Designing an antibody Fv against a Vibrio acyl-CoA synthetase

The target is an acyl-CoA synthetase from Vibrio, possibly a single domain of it. The site spans helices and loops, with a few strand residues.

Target sequence: MKKVTVLATALLLSSTAFASTQLNNSATSITTEGFATQEQAMNAGYTLMDEINQMTSSELAKKLPITAYTVSYNSVEVKDIEMHIEAFSKKRGEVQYRAVVDVDYQYESRDS

Starting Fv: VH: QVQLVQSGAEVKKPGSSVKVSCKASGGTLSNYHVSWVRQAPGQGLEYLGEVFPYDGSTNYNKKFKGRVTITADKSTSTAYMELSSLRSEDTAVYYCARDGDSTTLIADALAYWGQGTMVTVSS VL: DVVMTQSPLSLPVTLGQPASISCRSSQSYSIDWRKMFFNWFQQRPGQSPRRLIYKVSNRDSGVPDRFSGSGSGTDFTLKISRVEAEDVGVYYCMQGLHEPYTFGQGTKLEIK

In silico complex, binder last:
Amino acid sequence: MKKVTVLATALLLSSTAFASTQLNNSATSITTEGFATQEQAMNAGYTLMDEINQMTSSELAKKLPITAYTVSYNSVEVKDIEMHIEAFSKKRGEVQYRAVVDVDYQYESRDS
Amino acid sequence: QVQLVQSGAEVKKPGSSVKVSCKASGGTLSNYHVSWVRQAPGQGLEYLGEVFPYDGSTNYNKKFKGRVTITADKSTSTAYMELSSLRSEDTAVYYCARDGDSTTLIADALAYWGQGTMVTVSS
Amino acid sequence: DVVMTQSPLSLPVTLGQPASISCRSSQSYSIDWRKMFFNWFQQRPGQSPRRLIYKVSNRDSGVPDRFSGSGSGTDFTLKISRVEAEDVGVYYCMQGLHEPYTFGQGTKLEIK
């Protein structure tokens, strides 16, 4: 009862060493322009979320920041998406609202 | 610098198919989208679709879905566009174009263009 | 489909004078994320198209600094500060965010 463990270990190391794929987790935020009301900002945020949620893996790969050298465009997946509203002001007495859409996504890349 | 060299002009009958090739030299296609754009005589530019040769993923303009097939061969650095059920309205110059050399590839589409392939459809 | 509407469609210009080409989209590109996918192309007589400007305002390699792009929302502009004989051709705007990617009708620039 000896050598099966060694053989299995050698085969696994050999196989994984030549087929290296990395799973990457990434996040980005997309901010809408400013609006006079929270409702307008929220609607713009929903539109942005809908655009992203309707994209295919290949579309996401071209629209979200990915810095890996070799990427599987079929592997890109949104894991979480949420929105919040920010109030902001560029001039005294003038308040605007914008939506911030936070996107968490995952993708596969290869070293080589 | 990468150069895209396309196959020669073709004359086709209505109802037939055409397959245009696009070969890269001085660079590769593997990790870049290859897009196809056509231009009817005296008209503007019309996007057909694209392929990502590394994983074979495609996107097609729905106007041509069912008639267009875009493929790539990584080993020969060649992309192909096949258009079936040809009509006279398909008479155009067909261009291939590749992404730029950006490290992220985002927002870098259609950076390098082939010389174009004239496809004439007439009875 | 996103409609890209160029104006003017024909642009005769005197050598050495400025030229301006407008592009209006049916989709708003007010936020930076959407603007990344807005491009200009030049097609000289008898030649393939050439990407001129990407991300609204970034000149491609080898493009003279007399070319500039600007815009936000639905209105985008390509400017040539001093037209030269080599600038003759057709200019196209393009959006690459929403599939299918779409071009404007083209603006034919000619020396008068």
């Amino acid at each position: 009862m000896k050598k099966v463990t060694v053989l299995a270990t050698a085969l696994l190391l050999s196989s994984t060493a030549f087929a290296s794929t990395q799973l990457n987790n990434s996040a980005t935020s997309i901010t809408t322009e400013g609006f006079a009301t929270q409702e307008q900002a929220m609607n713009a945020g929903y539109t942005l979320m809908d655009e992203i949620n309707q994209m295919t893996s290949s579309e996401l790969a071209k629209k979200l920041p990915i810095t890996a050298y070799t990427v599987s465009y079929n592997s890109v997946e949104v894991k979480d998406i949420e929105m919040h509203i920010e109030a902001f002001s560029k001039k005294r007495g003038e308040v605007q609202y914008r939506a911030v859409v936070d996107v968490d996504y995952q993708y596969e890349s290869r070293d080589s | 610098q990468v150069q895209l060299v396309q196959s020669g002009a073709e004359v086709k009958k209505p109802g037939s198919s055409v397959k245009v090739s696009c070969k890269a030299s001085g660079g590769t296609l593997s990790n870049y989208h290859v897009s196809w754009v056509r231009q009817a005589p005296g008209q503007g530019l019309e996007y057909l679709g694209e392929v990502f040769p590394y994983d074979g993923s495609t996107n097609y303009n729905k106007k041509f879905k069912g008639r267009v097939t875009i493929t790539a061969d990584k080993s020969t650095s060649t992309a192909y566009m096949e258009l079936s059920s040809l009509r006279s309205e398909d008479t155009a110059v067909y261009y291939c174009a590749r992404d730029g050399d950006s490290t992220t590839l985002i927002a870098d589409a259609l950076a390098y263009w082939g010389q174009g392939t004239m496809v004439t459809v007439s009875s | 489909d996103v409609v890209m509407t160029q104006s003017p469609l024909s642009l005769p210009v005197t050598l050495g004078q400025p030229a301006s080409i407008s592009c209006r989209s049916s989709q708003s590109y007010s936020i930076d994320w959407r603007k990344m996918f807005f491009n200009w192309f030049q097609q000289r007589p008898g030649q393939s198209p050439r990407r001129l400007i990407y991300k609204v305002s970034n000149r491609d390699s080898g493009v003279p600094d007399r070319f500039s792009g600007s815009g936000s929302g639905t209105d985008f502009t390509l400017k040539i500060s001093r037209v030269e004989a080599e600038d003759v051709g057709v200019y196209y705007c393009m959006q690459g965010l929403h599939e299918p990617y779409t071009f404007g009708q083209g603006t034919k620039l000619e020396i008068k």

Every structure and binding verdict here comes from computation, not measurement. Numbering is sequential along each chain. Binder residues are marked VH or VL, and unmarked residues are the target's. The baseline is the best design so far.

1. Q: VL Ile31, in CDR-L1, rests against Thr32, Glu33 and Leu48. What does VL p.Ile31Ser do to binding?
A: It strengthens predicted binding and enters the baseline. Serine keeps only the Thr32 contact. VH Tyr54 gains Ser72, while VL Trp33 and VL Gly96 lose some contacts. A small polar residue may suit the neighborhood of Glu33, but the contacts alone do not explain the gain.

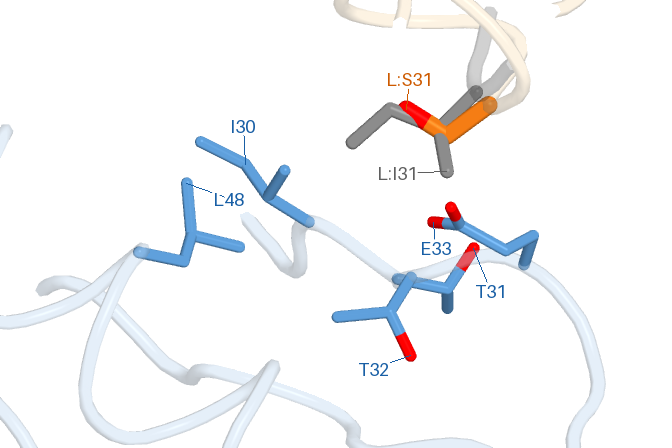
VL p.Ile31Ser, with the old side chain gray, the new one orange, and target residues including Thr32, Glu33 and Leu48 blue. Each close-up shows one of several predicted models, with close polar atoms joined by dashes; the text follows the consensus of the predictions, so the two can differ.

2. Q: VH Tyr54, in CDR-H2, lies against Thr70, Val71, Ser72 and Arg110, hydrogen bonding to the last. VL Ser31 touches Thr32. Is VH p.Tyr54Arg/VL p.Ser31Thr a stronger binder, a weaker binder, or no change?
A: A weaker binder, as predicted, so the baseline stays. Threonine preserves the Thr32 contact, but arginine retains only Thr70. Losing the ring and placing a positive charge near Arg110 is the likelier cause, though neither substitution is isolated.

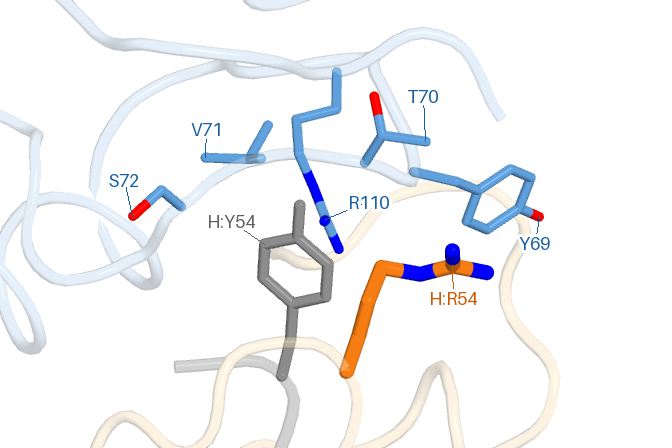
VH p.Tyr54Arg beside Thr70, Val71, Ser72 and Arg110.

3. Q: VL Trp33, in CDR-L1, contacts Ile30 and Leu48 and hydrogen bonds to the Lys63 backbone. VL Gly96, in CDR-L3, grazes Lys63. Does VL p.Trp33Asp/VL p.Gly96Trp weaken or strengthen binding?
A: It greatly weakens predicted binding and is dropped. The variant cannot be placed reliably. Aspartate probably suits the hydrophobic patch poorly, and tryptophan may not fit where glycine sits.

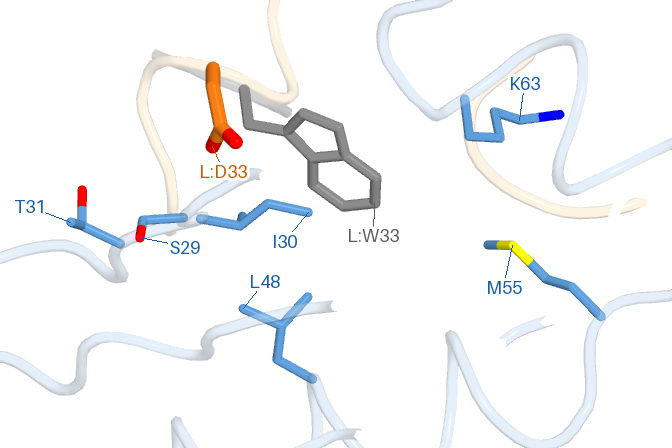
VL p.Trp33Asp overlaid on the baseline pose, near Ile30, Leu48 and Lys63.

4. Q: VH Tyr54 still spans Thr70 to Ser72 and Arg110, while VH Thr104, in CDR-H3, brushes Ile66 and Thr67. Is binding better after VH p.Tyr54Ile/VH p.Thr104Phe, or not?
A: It is predicted to be worse, and the baseline stands. Phenylalanine settles against Ile66 and Thr67, and VL Trp33 and VL Gly96 recover contacts, but isoleucine reaches only Thr70. As in trial 2, the missing tyrosine is the natural suspect.

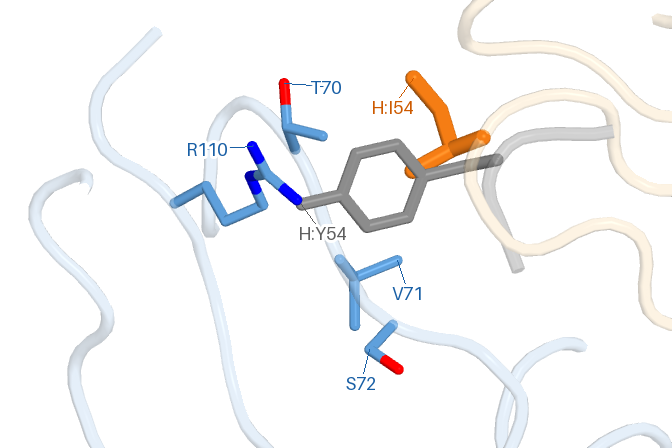
VH p.Tyr54Ile with Thr70, Val71, Ser72 and Arg110.

5. Q: VL Glu99, in CDR-L3, presses against the similarly charged Glu59. What does VL p.Glu99Leu do to binding?
A: It strengthens computed binding and is kept. Leucine still touches Glu59. Lys62 gains a salt bridge with VH Asp99 and loses its hydrogen bond with VL Tyr101. The likely benefit is keeping the contact while removing the repulsion.

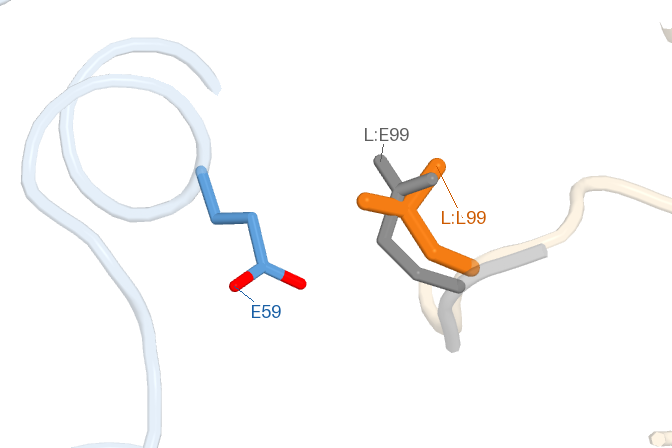
VL p.Glu99Leu next to Glu59.

6. Q: VH His33, in CDR-H1, contacts Lys62 and Tyr73. In CDR-H3, VH Thr103 skims Ile66 to Ala68, and VH Ile106 lies along Lys63 to Pro65. Where does VH p.His33Tyr/VH p.Thr103Arg/VH p.Ile106Gln belong: stronger binder, weaker binder, or no change?
A: No notable change is predicted, and the baseline stays. Tyrosine keeps histidine's contacts and hydrogen bonds to the Ser58 backbone, while arginine remains peripheral. Glutamine bonds to the Lys63 backbone but gives up Leu64 and Pro65. Gains and losses may cancel.

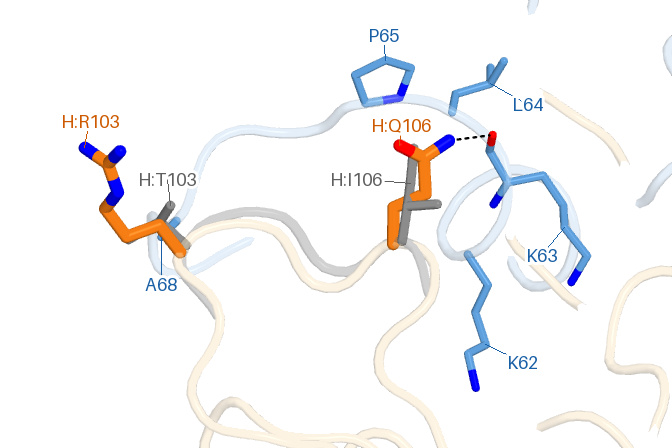
VH p.Ile106Gln/VH p.Thr103Arg with Lys63, Leu64, Pro65 and Ala68.

7. Q: In CDR-H2, VH Phe52 leans on Tyr73, and VH Ser57 grazes Ser58, Tyr73 and Asn74. VL Ser28, in CDR-L1, just reaches Glu33. Does VH p.Phe52Trp/VH p.Ser57Ala/VL p.Ser28His weaken or strengthen binding?
A: It weakens modelled binding and is discarded. Tryptophan keeps Tyr73 and hydrogen bonds to the Val71 backbone, alanine and histidine stay marginal, and VL Ser31 loses Thr32. Either larger side chain might disturb the fit, but the contacts identify no clear cause.

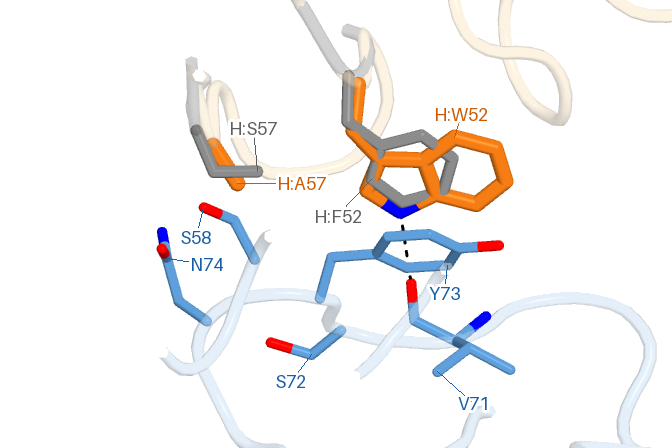
VH p.Phe52Trp/VH p.Ser57Ala near Ser58, Val71, Tyr73 and Asn74.

8. Q: VH Ser57 still grazes Ser58, Tyr73 and Asn74, and VH Ile106 lines Lys63 to Pro65. VL Tyr29, in CDR-L1, has no lasting target contact. Is binding better after VH p.Ser57Ala/VH p.Ile106Gln/VL p.Tyr29Phe, or not?
A: Better, by prediction, and all three are carried forward. Alanine sits against Tyr73, glutamine hydrogen bonds to the Lys63 backbone, and phenylalanine stays uninvolved. VH Asp55 and VH Asn59 gain hydrogen bonds to Asn74 and Ser58, respectively, though VH Asp99 loses its salt bridge. CDR-H2 may be seated better. Both VH substitutions also appear in trials that bring no gain, so their context probably matters.

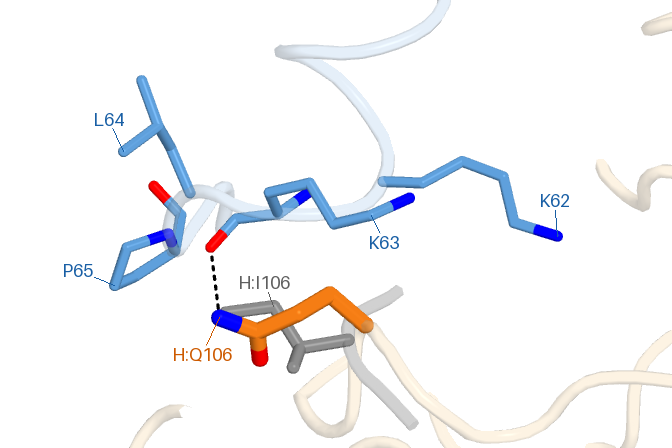
VH p.Ile106Gln alongside Lys62, Lys63, Leu64 and Pro65.

9. Q: VL Leu97, in CDR-L3, rests on Lys63. What does VL p.Leu97Trp do to binding?
A: It sharply weakens predicted binding, so leucine stays. Tryptophan adds a Met55 contact and a backbone hydrogen bond to Lys63, and other VL contacts grow, but VH Asp55 loses its hold on Ser72 and Asn74. The bulky ring may shift the Fv at the expense of CDR-H2.

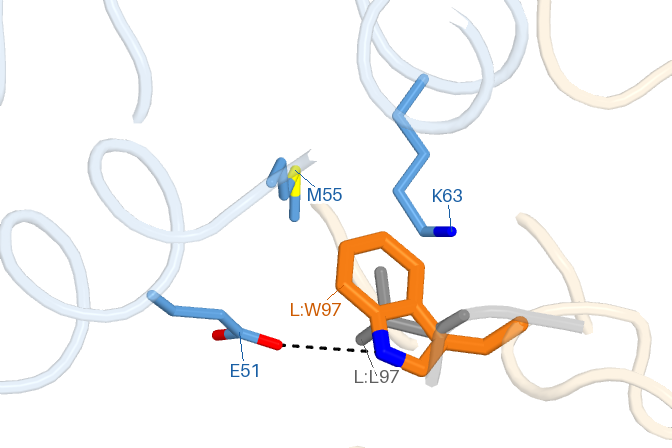
VL p.Leu97Trp with Glu51, Met55 and Lys63.

10. Q: VH Leu110, in CDR-H3, makes no persistent target contact, and the VL Gly96 backbone now hydrogen bonds to Lys63. Is VH p.Leu110Phe/VL p.Gly96Ser a stronger binder, a weaker binder, or no change?
A: A stronger binder in the model, and the new baseline. Phenylalanine stays off the target and serine only brushes Lys63. VH Tyr54 gains a hydrogen bond to Arg110, while VH Glu50 and VH Asn59 lose some packing. The benefit may be indirect, through loop support, and cannot be assigned to either substitution.

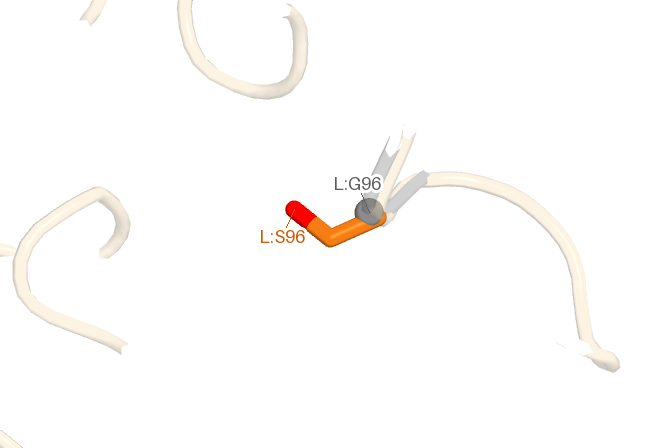
VL p.Gly96Ser, with no target residue close enough to draw.

11. Q: VH Gly56, in CDR-H2, lightly touches Asn74, and VL Phe37, in CDR-L1, lies against Lys63. Does VH p.Gly56Leu/VL p.Phe37Thr weaken or strengthen binding?
A: It weakens computed binding severely and is dropped. No dependable pose emerges. Leucine may strain a turn that needs glycine's flexibility, or threonine may leave Lys63 without its aromatic support.

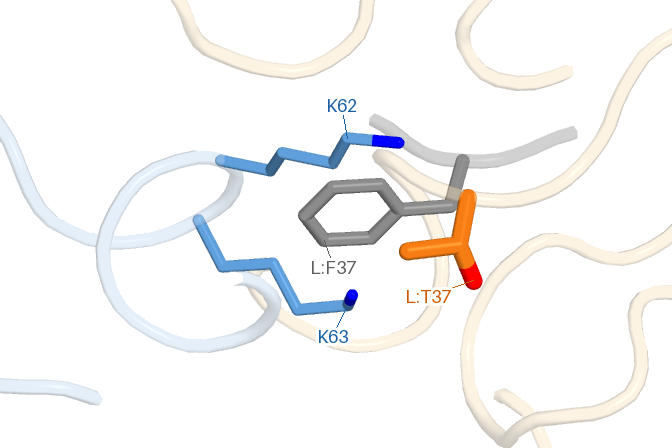
VL p.Phe37Thr near Lys62 and Lys63.

12. Q: VH His33 contacts Lys62 and Tyr73, and VH Thr103 skims Ile66 and Thr67. Is binding better after VH p.His33Ala/VH p.Thr103Glu, or not?
A: Yes, predicted binding is better, and both join the baseline. Alanine keeps only Lys62, and glutamate remains peripheral. VH Leu105 gains Ile66, while VH Asn31 loses packing against Thr70 and VH Asp55 loses a backbone bond to Asn74. The smaller residue might let CDR-H3 settle, or the added charge might help; the contacts do not decide.

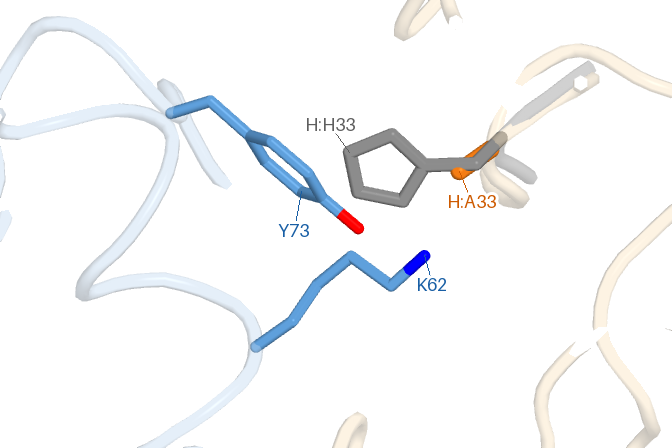
VH p.His33Ala with Lys62 and Tyr73.

13. Q: VH Glu50, in CDR-H2, forms a salt bridge with Lys62. What does VH p.Glu50Arg do to binding?
A: It greatly weakens predicted binding, so glutamate stays. The modelled complex is too uncertain to give contacts. The charge reversal probably turns attraction to Lys62 into repulsion, while also adding bulk.

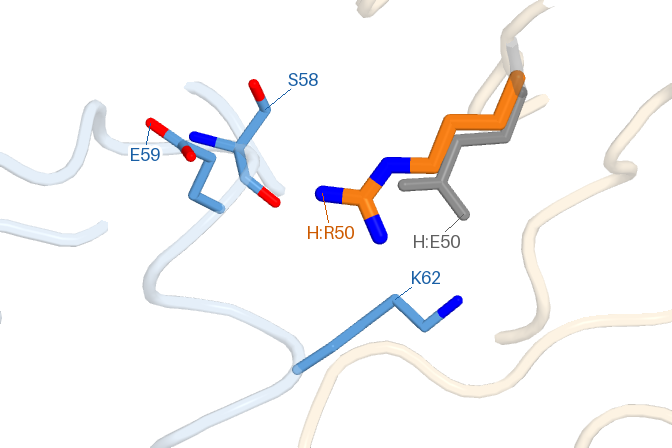
VH p.Glu50Arg overlaid on the baseline pose, near Ser58, Glu59 and Lys62.

14. Q: In this baseline, the VL Ser96 backbone hydrogen bonds to Lys63. Where does VL p.Ser96Asp belong: stronger binder, weaker binder, or no change?
A: Essentially no change is predicted, and serine stays. The bond survives, though VH Ala33 loses touch with Lys62. A bond made through the backbone plausibly works with either small side chain.

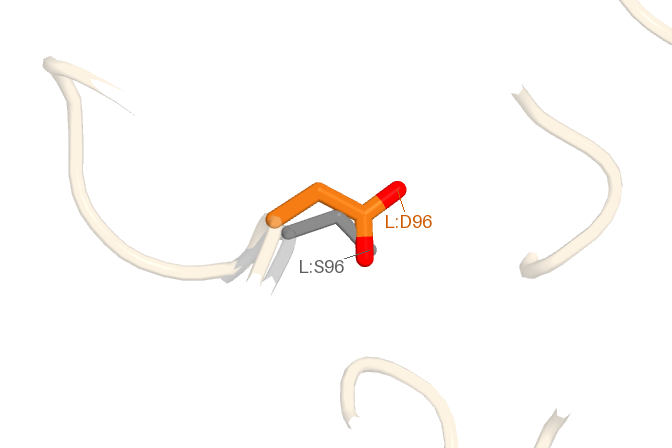
VL p.Ser96Asp, with no target residue within drawing range.

15. Q: VH Asp55, in CDR-H2, nestles against Ser72 and Tyr73, hydrogen bonding to Ser72 and the backbones of Tyr73 and Asn74. VH Asp99, in CDR-H3, again forms a salt bridge with Lys62. Does VH p.Asp55Asn/VH p.Asp99Gln weaken or strengthen binding?
A: It weakens predicted binding drastically and is discarded. No trustworthy pose results. Neutral amides cannot form salt bridges and accept hydrogen bonds less strongly than carboxylates, so either substitution could be responsible.

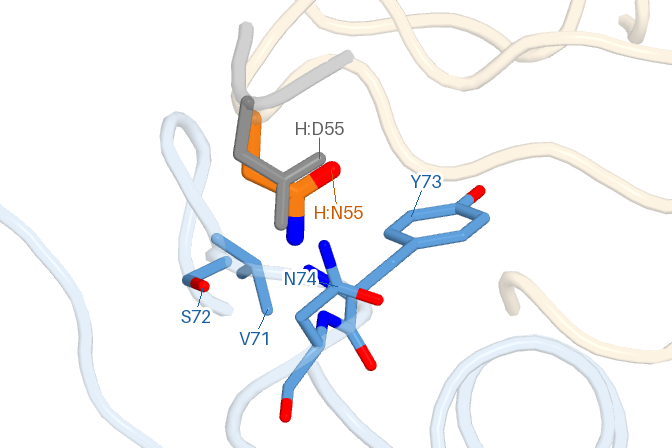
VH p.Asp55Asn overlaid on the baseline pose, beside Ser72, Tyr73 and Asn74.

The best design comes from trial 12 and is predicted to bind far better than the start, with a confidently modelled interface. It carries p.His33Ala/p.Ser57Ala/p.Thr103Glu/p.Ile106Gln/p.Leu110Phe in VH and p.Tyr29Phe/p.Ile31Ser/p.Gly96Ser/p.Glu99Leu in VL.

Final Fv: VH: QVQLVQSGAEVKKPGSSVKVSCKASGGTLSNYAVSWVRQAPGQGLEYLGEVFPYDGATNYNKKFKGRVTITADKSTSTAYMELSSLRSEDTAVYYCARDGDSETLQADAFAYWGQGTMVTVSS VL: DVVMTQSPLSLPVTLGQPASISCRSSQSFSSDWRKMFFNWFQQRPGQSPRRLIYKVSNRDSGVPDRFSGSGSGTDFTLKISRVEAEDVGVYYCMQSLHLPYTFGQGTKLEIK

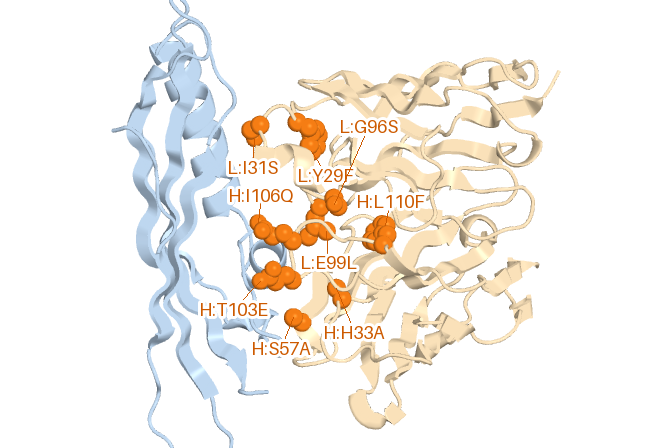
The final complex, with the target pale blue, the binder pale orange, and side chains that differ from the start as orange spheres.

The predictions favor acidic side chains at VH 50 and VH 99, facing Lys62, and an uncharged one such as leucine at VL 99, facing Glu59. Along Thr70 to Asn74 they favor keeping VH Phe52, VH Asp55 and VH Tyr54, which also reaches Arg110. Lys63 is held by packing from VL Phe37 and VL Leu97 and by hydrogen bonds, including those from VH Gln106 and VL Trp33, whose ring covers Ile30 and Leu48. The best model has small residues at VL 31, VL 96, VH 33 and VH 57. Only the preferences at VH 50, VL 31, VL 97 and VL 99 rest on single substitutions; the others are inferred from combinations and contacts.

The predictions disfavor a positive charge facing Lys62 and extra bulk at VL 97, and probably also the loss of the contacting aromatic rings or the VH aspartates. Added contacts in one place do not assure better predicted binding when another loop loses its hold.